The starting design is an antibody Fv that sits against a DUF6527 family protein from Enterobacterales, mainly through CDR-L2 and CDR-H3.

Target: MCHILAKILRWLNFTHFDFITKKSKSYPLASEVNDEEIIFVTDSGVQKWACLRCPGQCGAVISLSLNQNRSPKWTLTTDLLNRSTLKPSIHQTNKCGCHFWITKGQVIWCKNGKPQKYN

Starting design: VH: QVQLVQSGAEVKKPGSSVKVSCKASGGSLYDNAVSWVRQAPGQGLEWMGGIYPTLGLTNYAQKFQGRVTITADESTSTAYMELSSLRSEDTAVYYCARDGFFLLQLHANPWGPEVIWGQGTTVTVSS VL: QSALTQPASVSASPGQSITISCTGTSSDVGYGYDDSWYQQHPGKAPKLLIFDDDTRISGVSHRFSGSKSGNTASLTISGLQAEDEADYYCASYGNNNELVFGTGTKVTVL

Here is the predicted structure of the unmutated complex.
């Protein structure tokens, strides 16, 4: 319901987002993580993972631990339109090297964090 | 739909070496850690070591330190495990495995969870 | 060498629940680390069920659940079915960041 409303409002230019959040009780397979979605893995009120495809277009799925007993860890908050905010920033350790924040479902690039395509 | 396809069964004499290959099909070993796990007949799983080529990390279980060499060729998406000075107790099925779903941004450990497993390679060491 | 100790076997009738324990043999194995659980049917490679103590992989039945208390992890299988008959291994980490598998548990469905 809220996902449909968010997409309608975006189409009408009332809101802006790159990602909409969907809940799952299970950790997703890579094929189950769609480009404009954050999969929020949670069960019985316990937050476990946030999974999303790299916005730098390398195609990789990024998994962020929401488990407070781990390091590194992230916090996830979600608004009424299912747009999530993740803290802290996300810095990929692979060759993609992208570095960004997710705020209300929008990608906010850190300085020099957006991967270059070609010269 | 990544698959790990391993080289075929081998029969070896004591004192020789074996090199088992593990090729990623439908994907890449780029940005993934690969582990090698063996299982002797009727026995449990035993981690031998792993490689994470992107980070330049290789780690071996203490039991195999000095006898095992794990390498990877990212251009062919193939990992290799070589075990030297073979003994009869090295008779086992050797598996390669990796975290095939996602780049996990874990702080502590590049190894595991092992999501995608190869079919296994039987190595028999007999005189 | 560090090890994770599991019961050698557990059996129950269809529909019952079982719990498999996994305990570190020293304070350095499994302590403060996440655990994973693998299922292995005869002649096949292991299959990951649960990692990070209690996170199920997509496609794994909700009849499987994991938990951890202190240095002991537990895998619970509720509503036991014939296809659950297999070997089960926990895994965690030891000194020098080695991956350590448990001793294994054979589950028999009566």
């Amino acid at each position: 319901m809220c996902h449909i409303l968010a997409k309608i409002l975006r189409w009408l230019n009332f809101t802006h987002f790159d990602f909409i959040t969907k809940k799952s009780k299970s950790y997703p397979l890579a094929s189950e993580v769609n480009d404009e979605e954050i999969i929020f893995v949670t069960d019985s009120g316990v937050q476990k993972w946030a999974c999303l495809r790299c916005p730098g277009q390398c195609g990789a799925v990024i998994s962020l631990s929401l488990n407070q007993n781990r390091s590194p860890k992230w916090t996830l908050t979600t608004d009424l339109l299912n747009r999530s905010t993740l803290k802290p920033s996300i810095h990929q350790t692979n060759k993609c090297g992208c570095h960004f924040w997710i705020t209300k479902g929008q990608v906010i690039w850190c300085k020099n964090g957006k991967p270059q395509k070609y010269n | 739909q990544v698959q790990l396809v391993q080289s075929g069964a081998e029969v070896k004499k004591p004192g020789s070496s074996v090199k088992v290959s593990c090729k990623a099909s439908g994907g890449s070993l780029y940005d993934n850690a690969v582990s090698w796990v063996r299982q002797a007949p009727g026995q449990g799983l035993e981690w031998m070591g792993g490689i994470y080529p992107t980070l330049g990390l290789t780690n071996y279980a203490q039991k195999f330190q000095g006898r095992v060499t794990i390498t990877a060729d990212e251009s062919t998406s193939t990992a290799y495990m070589e075990l030297s000075s073979l003994r009869s107790e090295d008779t086992a099925v050797y598996y390669c495995a990796r975290d095939g779903f996602f780049l996990l941004q874990l702080h502590a450990n590049p190894w595991g969870p092992e999501v995608i497993w190869g079919q296994g390679t039987t190595v028999t060491v007999s005189s | 060498q560090s090890a994770l100790t599991q019961p050698a076997s557990v059996s129950a009738s269809p529909g019952q629940s079982i719990t498999i324990s996994c305990t570190g043999t020293s304070s350095d194995v499994g302590y403060g680390y996440d655990d994973s659980w693998y299922q292995q049917h005869p002649g096949k490679a292991p299959k990951l069920l649960i990692f990070d103590d209690d996170t199920r992989i997509s496609g794994v039945s909700h009849r499987f659940s994991g938990s951890k208390s202190g240095n002991t992890a537990s895998l619970t299988i509720s509503g036991l079915q014939a296809e659950d008959e297999a070997d089960y291994y926990c895994a965690s980490y030891g000194n020098n960041n080695e991956l350590v598998f448990g001793t294994g548990t054979k589950v028999t469905v009566l």

All structures and binding outcomes here are predicted, not measured. Numbering is sequential along each chain, and binder residues carry VH or VL.

CDR-L2 lies across target Tyr27 and Trp49 and forms salt bridges with target Asp43, Lys48 and Arg70. In CDR-H3, VH Phe102 covers target Tyr27 through Ala30, while VH Leu103 makes backbone hydrogen bonds with target Val61 and Ser63. CDR-H1 reaches target Asn94 and Lys95.

With VH p.Thr54Lys and VL p.Asp54Lys in place, predicted binding falls sharply from the start. No reliable pose emerges. VL Asp54 normally pairs with target Lys48, and VH Thr54 grazes target Lys95, so both mutations bring lysine toward lysine. Repulsion is a likely cause.

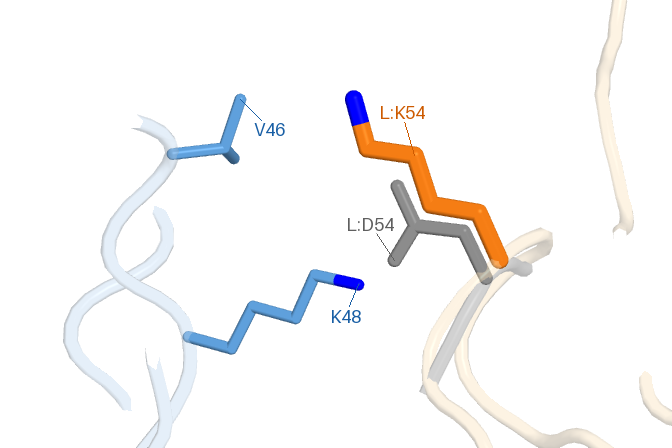
VL p.Asp54Lys is overlaid on the earlier pose, with the old side chain gray, the new one orange, and target Val46 and Lys48 blue. Only one of the repeated predictions is pictured each time, with dashes for its possible hydrogen bonds; the discussion ignores those that don't recur across predictions.

Predicted affinity after VH p.Gln105Arg and VH p.Leu106Arg is greatly improved, making this the current lead. The old CDR-H3 residues only brush the target. VH Arg105 sits near the like-charged target Arg70, and VH Arg106 finds no stable partner, so their contacts don't explain the gain. A shifted pose may contribute: VH Pro110 gains a backbone hydrogen bond with target Ser63, while VH Leu103 leaves target Asn94.

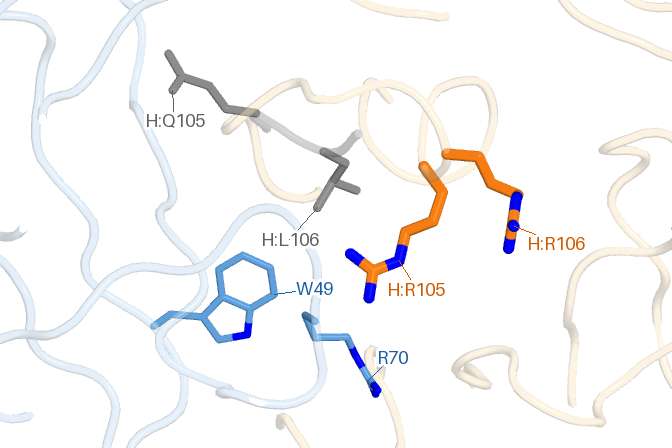
VH p.Gln105Arg and VH p.Leu106Arg appear with target Trp49 and Arg70, the old binder overlaid on the new pose.

The next variant carries VH p.Leu57Thr and VL p.Asp34Pro, with essentially no change in modelled binding. VH position 57 stays out of steady contact, and VL position 34 still skims target Arg70. As the pose moves, VH Phe101 picks up target Leu29 and Ala30, and the VH Pro110 bond disappears. Neither mutation is kept.

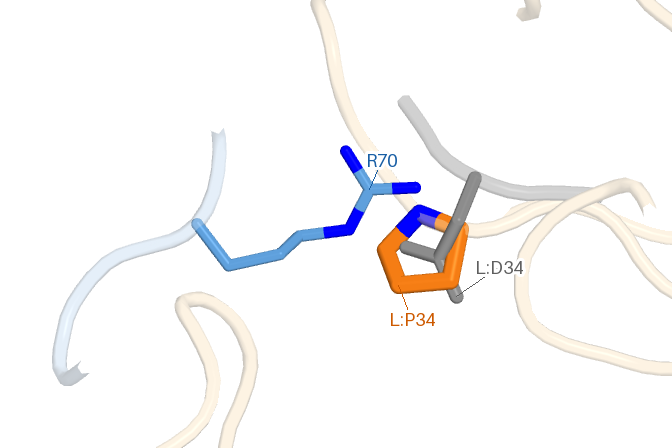
VL p.Asp34Pro is shown beside target Arg70.

With VH p.Tyr52Ile, VH p.Phe101Leu and VH p.Trp111Phe, the target is predicted to be engaged less well than by the current lead. The pose shifts, and VH position 101 loses its packing against target Trp49. VH Trp111 rests on target Ala60 and Val61 and hydrogen-bonds to target Gln92; phenylalanine, smaller and without the indole NH, keeps only glancing contact. VH position 52 has no stable contact either way, so the CDR-H3 losses seem the likelier cause.

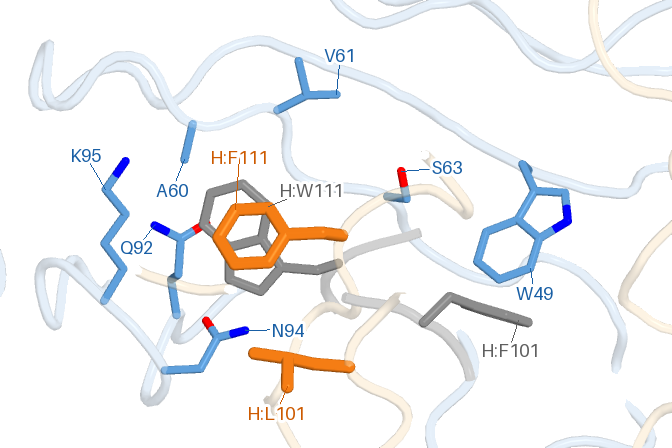
VH p.Trp111Phe and VH p.Phe101Leu appear with target Trp49, Ala60, Val61 and Gln92.

Together, VH p.Asn109Ser and VL p.Asp34Glu are expected to leave the complex about as strong as before. The shorter serine gives up packing on target Asn94, and the longer glutamate still only grazes target Arg70. The pose moves and the VH Pro110 bond goes again, suggesting it is dispensable. The current lead stays.

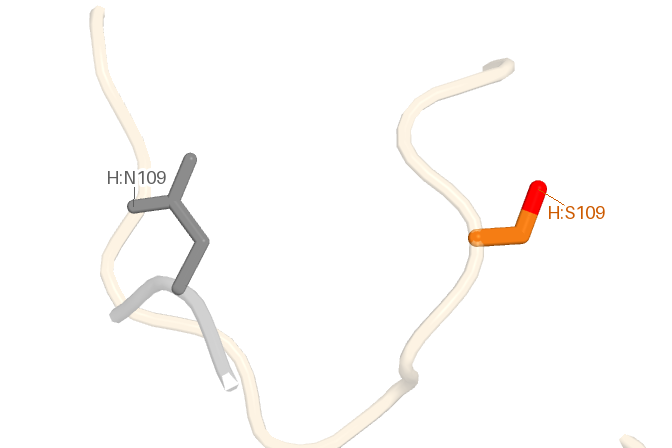
VH p.Asn109Ser is shown with the old binder overlaid on the new pose and no target residue close enough to draw.

With VH p.Thr54Ile, VH p.His107Asp and VL p.Arg56Ile in place, computed binding rises, and this becomes the current lead. In a shifted pose lacking the VH Pro110 bond, VH Ile54 packs against target Asn94 and Lys95, where threonine hardly reached the former. VL Ile56 gives up the salt bridge to target Asp43 but keeps its backbone bond with target Tyr27. VH position 107 has no steady contact before or after. The added nonpolar packing may outweigh the losses, though no mutation is tested alone.

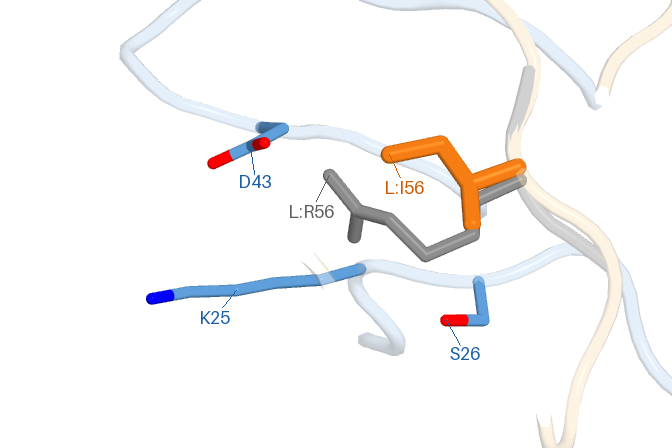
VL p.Arg56Ile appears with target Lys25, Ser26 and Asp43.

Modelled affinity after VH p.Asp31His and VL p.Ser58Pro is greatly reduced, with no dependable pose. Histidine removes the charge that VH Asp31 now offers target Lys95. VL Ser58 bonds to the backbone of target Tyr27, rests against target Pro28 and hydrogen-bonds to target Glu32. Proline has neither a backbone NH nor a hydroxyl, so it probably disrupts that arrangement.

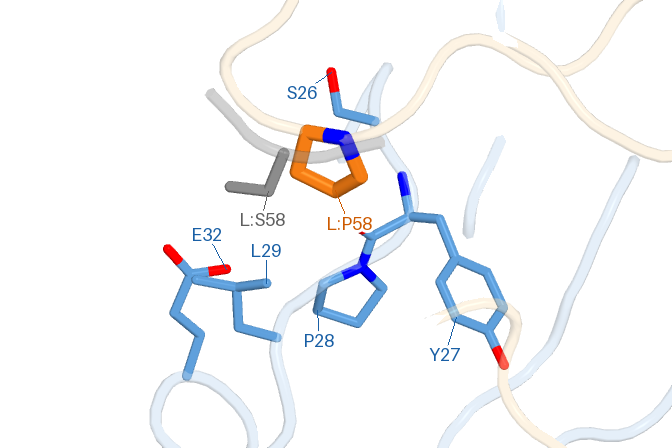
VL p.Ser58Pro is overlaid on the earlier pose near target Tyr27, Pro28 and Glu32.

Another variant combines VL p.Asp53Thr and VL p.Ser58Thr, and the predicted outcome is a decline in binding. VL Thr58 keeps serine's contacts and adds packing against target Leu29 and Glu32. VL Thr53, being neutral, loses the salt bridge to target Arg70. That is the more visible cost, although a penalty from branching at VL position 58 cannot be excluded.

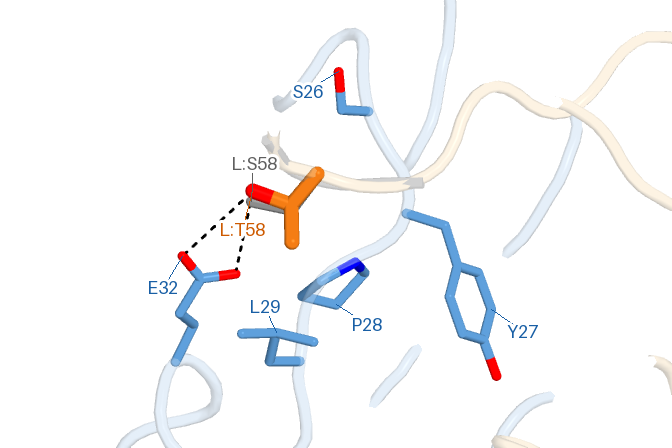
VL p.Ser58Thr is shown with target Tyr27, Pro28, Leu29 and Glu32.

With VH p.Phe101Tyr, VH p.Phe102Asn, VH p.Arg105Gln and VL p.Thr55Arg, modelled engagement is far worse than for the current lead. The variant cannot be placed with confidence. In the lead, VH Phe101 lies on target Pro28, Leu29 and Ala30, and VL Thr55 fits against target Tyr27 and Trp49, hydrogen-bonding to the latter. A hydroxyl may suit the first site poorly, and arginine may crowd the second. VH Phe102 and VH Arg105 have only light contacts to lose.

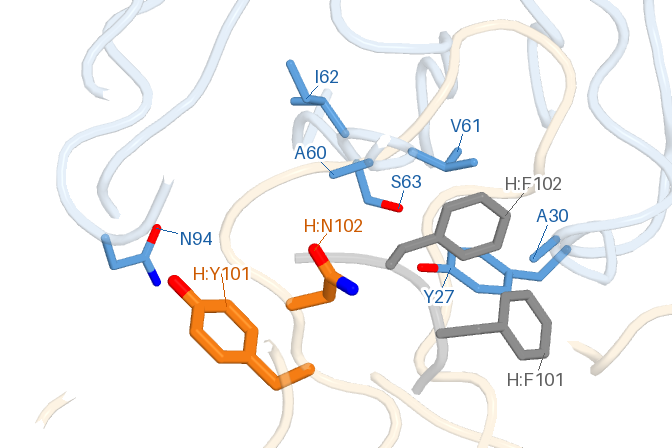
VH p.Phe101Tyr and VH p.Phe102Asn are overlaid on the earlier pose near target Tyr27, Ala30, Val61 and Ser63.

The pair VH p.Phe101Asp and VH p.Leu103Asp is expected to weaken the complex. VH position 101 trades its packing on target Pro28 through Ala30 for faint contact with target Ala30 and Val61. VH position 103 goes from brushing target Ser63 to brushing target Val61, Ile62 and nearby residues. The salt bridge from VL Asp54 to target Lys48 also breaks. Carboxylates are costly to strip of water and probably fit this largely nonpolar surface badly.

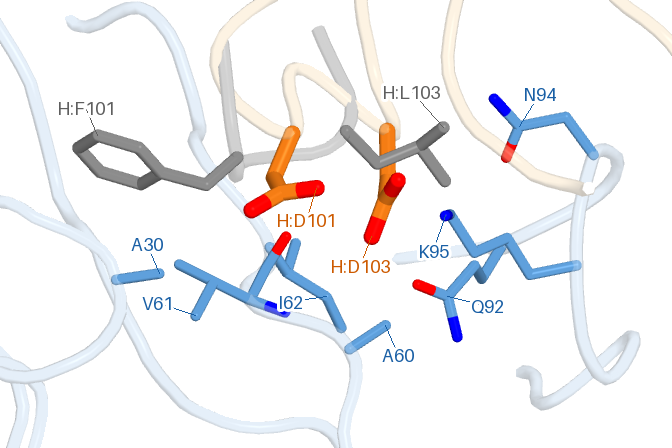
VH p.Phe101Asp and VH p.Leu103Asp appear with target Ala30, Val61, Ile62 and Gln92.

With VH p.Phe101Glu and VL p.Ile57Ala in place, predicted binding drops steeply, leaving no trustworthy pose. An acid again replaces the ring lying on target Pro28 through Ala30, and alanine removes most of the side chain that meets target Tyr27. Both plausibly erode hydrophobic contact with the same target loop.

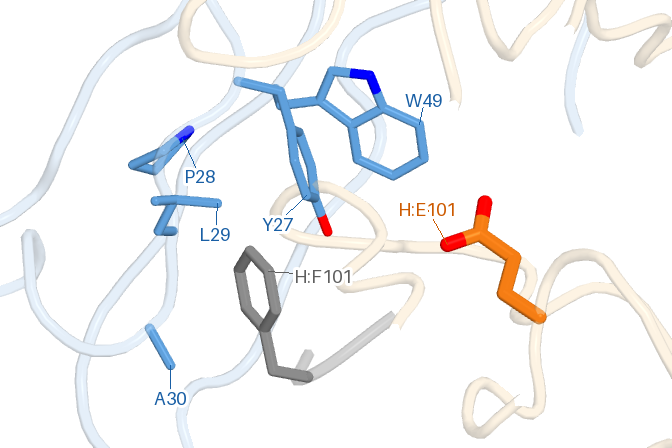
VH p.Phe101Glu is overlaid on the earlier pose near target Tyr27 through Ala30 and Trp49.

Computed affinity after VH p.Asp31Trp and VL p.Asp54Arg is much reduced. VH Trp31 packs against target Lys95 and Cys96, and VL Arg54 against target Lys48, each making a backbone hydrogen bond to its lysine. However, both salt bridges are gone, and the arginine puts like charges together. Packing apparently cannot replace charge pairing here.

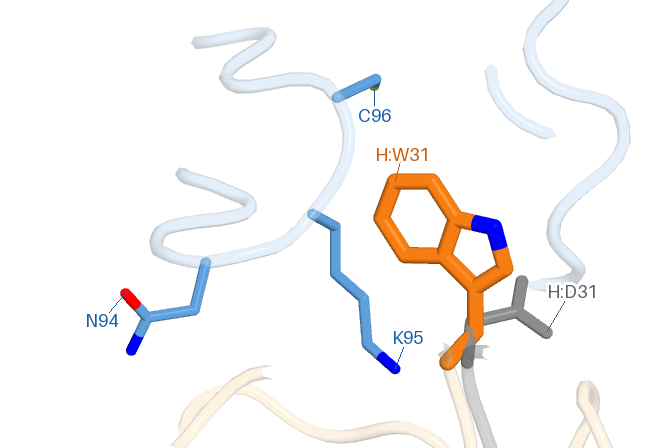
VH p.Asp31Trp is shown with target Asn94, Lys95 and Cys96.

A further variant brings in VH p.Asp99Gly, VH p.Phe101Ile, VL p.Gly30Lys and VL p.Ile57Val. The predicted outcome is improved binding, and it becomes the current lead. VH Ile101 stays hydrophobic and keeps target Pro28, exchanging target Leu29 and Ala30 for Tyr27 and Val61. VL Val57 loosens its contact with target Tyr27, VL Lys30 just reaches target Ser71, and VH position 99 still has no steady partner. The repacking may help, but the credit cannot be divided.

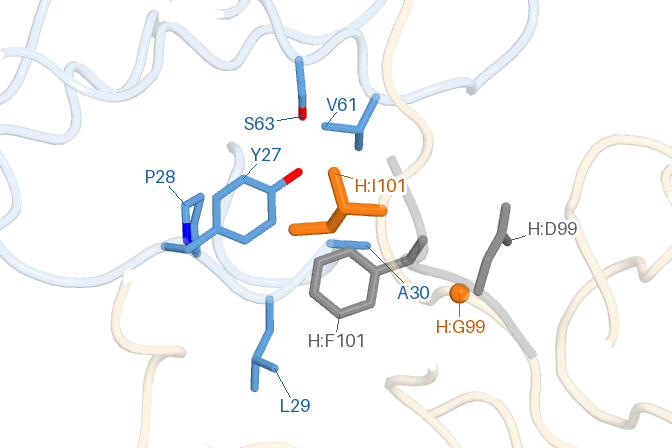
VH p.Phe101Ile and VH p.Asp99Gly appear with target Tyr27, Pro28 and Val61.

With VL p.Tyr31Phe and VL p.Ser58Lys, the target is predicted to be held far less well than by the current lead. VL position 31 loses a faint contact with target Ser71. VL Lys58 keeps the backbone bond to target Tyr27 and gains a salt bridge with target Glu32, but packs on target Ser26 and Leu29 instead of Pro28. The pose shifts, and VH Ile101, Phe102 and Leu103 lose target Tyr27, Asn94 and Trp49, respectively. That lost CDR-H3 packing probably outweighs the new charge pair.

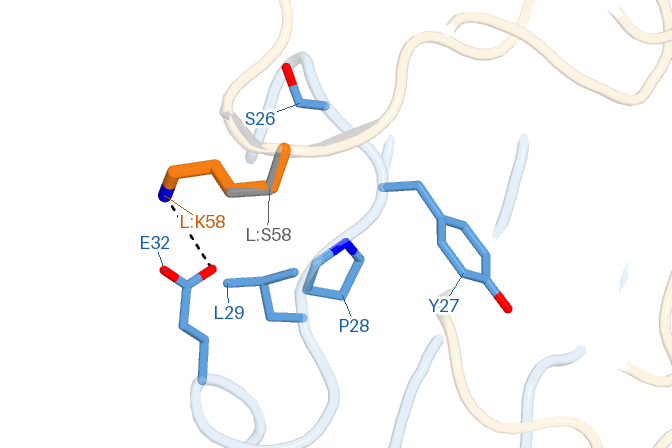
VL p.Ser58Lys is shown with target Ser26 through Leu29 and Glu32.

Combining VH p.Leu55Phe, VL p.Phe51Leu and VL p.Ser58Thr is expected to weaken the complex severely. No convincing pose is found. The framework residue VL Phe51 lies against target Tyr27 and Trp49, and leucine may fill that aromatic site poorly. Extra bulk at VH position 55, beside target Asn94, or at VL position 58, beside target Pro28, could also contribute.

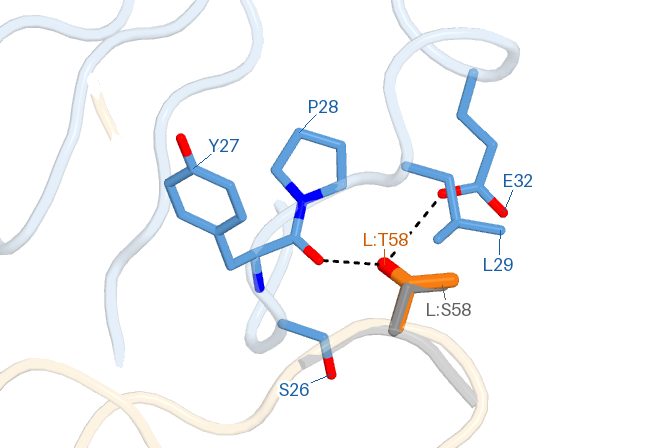
VL p.Ser58Thr appears beside target Tyr27, Pro28 and Glu32.

With VH p.Asp31Thr, VH p.Phe102Tyr, VH p.Leu103Tyr and VH p.Leu104Ala in place, modelled binding falls a long way, and the pose is uncertain. Threonine cannot keep the salt bridge to target Lys95, and the tyrosines enlarge side chains resting on target Asn94 and Trp49. VH Leu104 nestles against target Ile62, Leu64 and Gln92 while bonding to the backbone of target Ser63; alanine would likely lose much of that packing.

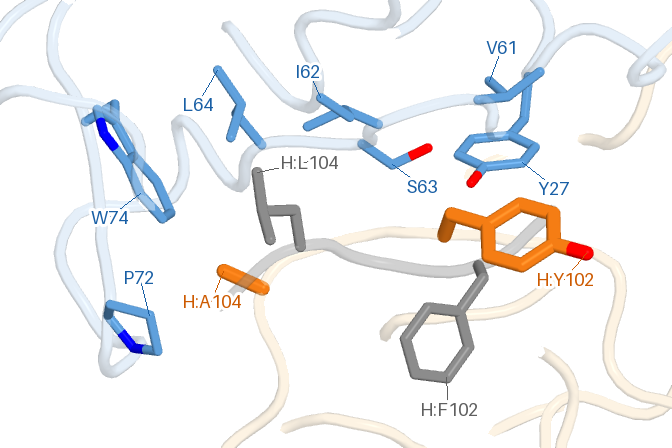
VH p.Leu104Ala and VH p.Phe102Tyr are overlaid on the earlier pose near target Val61 through Leu64.

The best design overall carries p.Thr54Ile, p.Asp99Gly, p.Phe101Ile, p.Gln105Arg, p.Leu106Arg and p.His107Asp in VH, with p.Gly30Lys, p.Arg56Ile and p.Ile57Val in VL. It is predicted to bind far better than the start, with a confidently modelled interface.

Final design: VH: QVQLVQSGAEVKKPGSSVKVSCKASGGSLYDNAVSWVRQAPGQGLEWMGGIYPILGLTNYAQKFQGRVTITADESTSTAYMELSSLRSEDTAVYYCARGGIFLLRRDANPWGPEVIWGQGTTVTVSS VL: QSALTQPASVSASPGQSITISCTGTSSDVKYGYDDSWYQQHPGKAPKLLIFDDDTIVSGVSHRFSGSKSGNTASLTISGLQAEDEADYYCASYGNNNELVFGTGTKVTVL

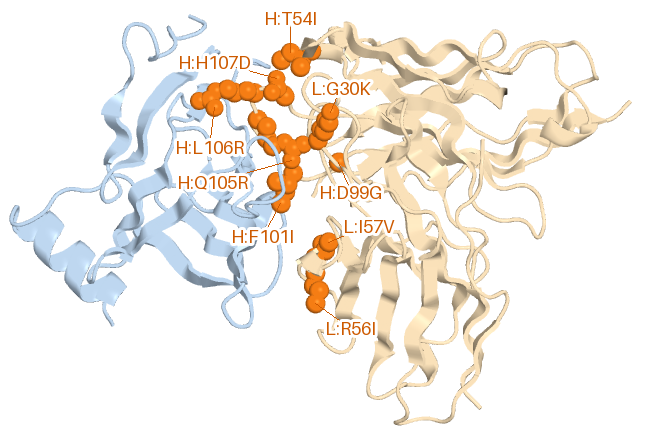
The final complex is shown with the target pale blue, the binder pale orange, and side chains that differ from the start as orange spheres.

The predictions favor acids facing this target's basic residues: VH Asp31 for target Lys95, VL Asp54 for target Lys48, and VL Asp34, Asp52 and Asp53 for target Arg70. Around target Tyr27 and Trp49, they favor aromatic VL Phe51 and compact VL Thr55, plus backbone bonds to target Tyr27 from VL positions 56 and 58. Small, polar VL Ser58 looks worth keeping, since every variant replacing it fares worse, though always alongside other mutations.

Hydrophobic VH side chains supply much of the remaining modelled contact: VH Ile101 on target Tyr27, Pro28 and Val61, VH Leu103 on target Trp49, VH Leu104 along target Ile62 through Leu64, and VH Ile54, Leu55 and Phe102 around target Asn94 and Lys95. The predictions argue against positive charge at VL position 54, acids at VH position 101, and new local contacts that come at the expense of CDR-H3 packing.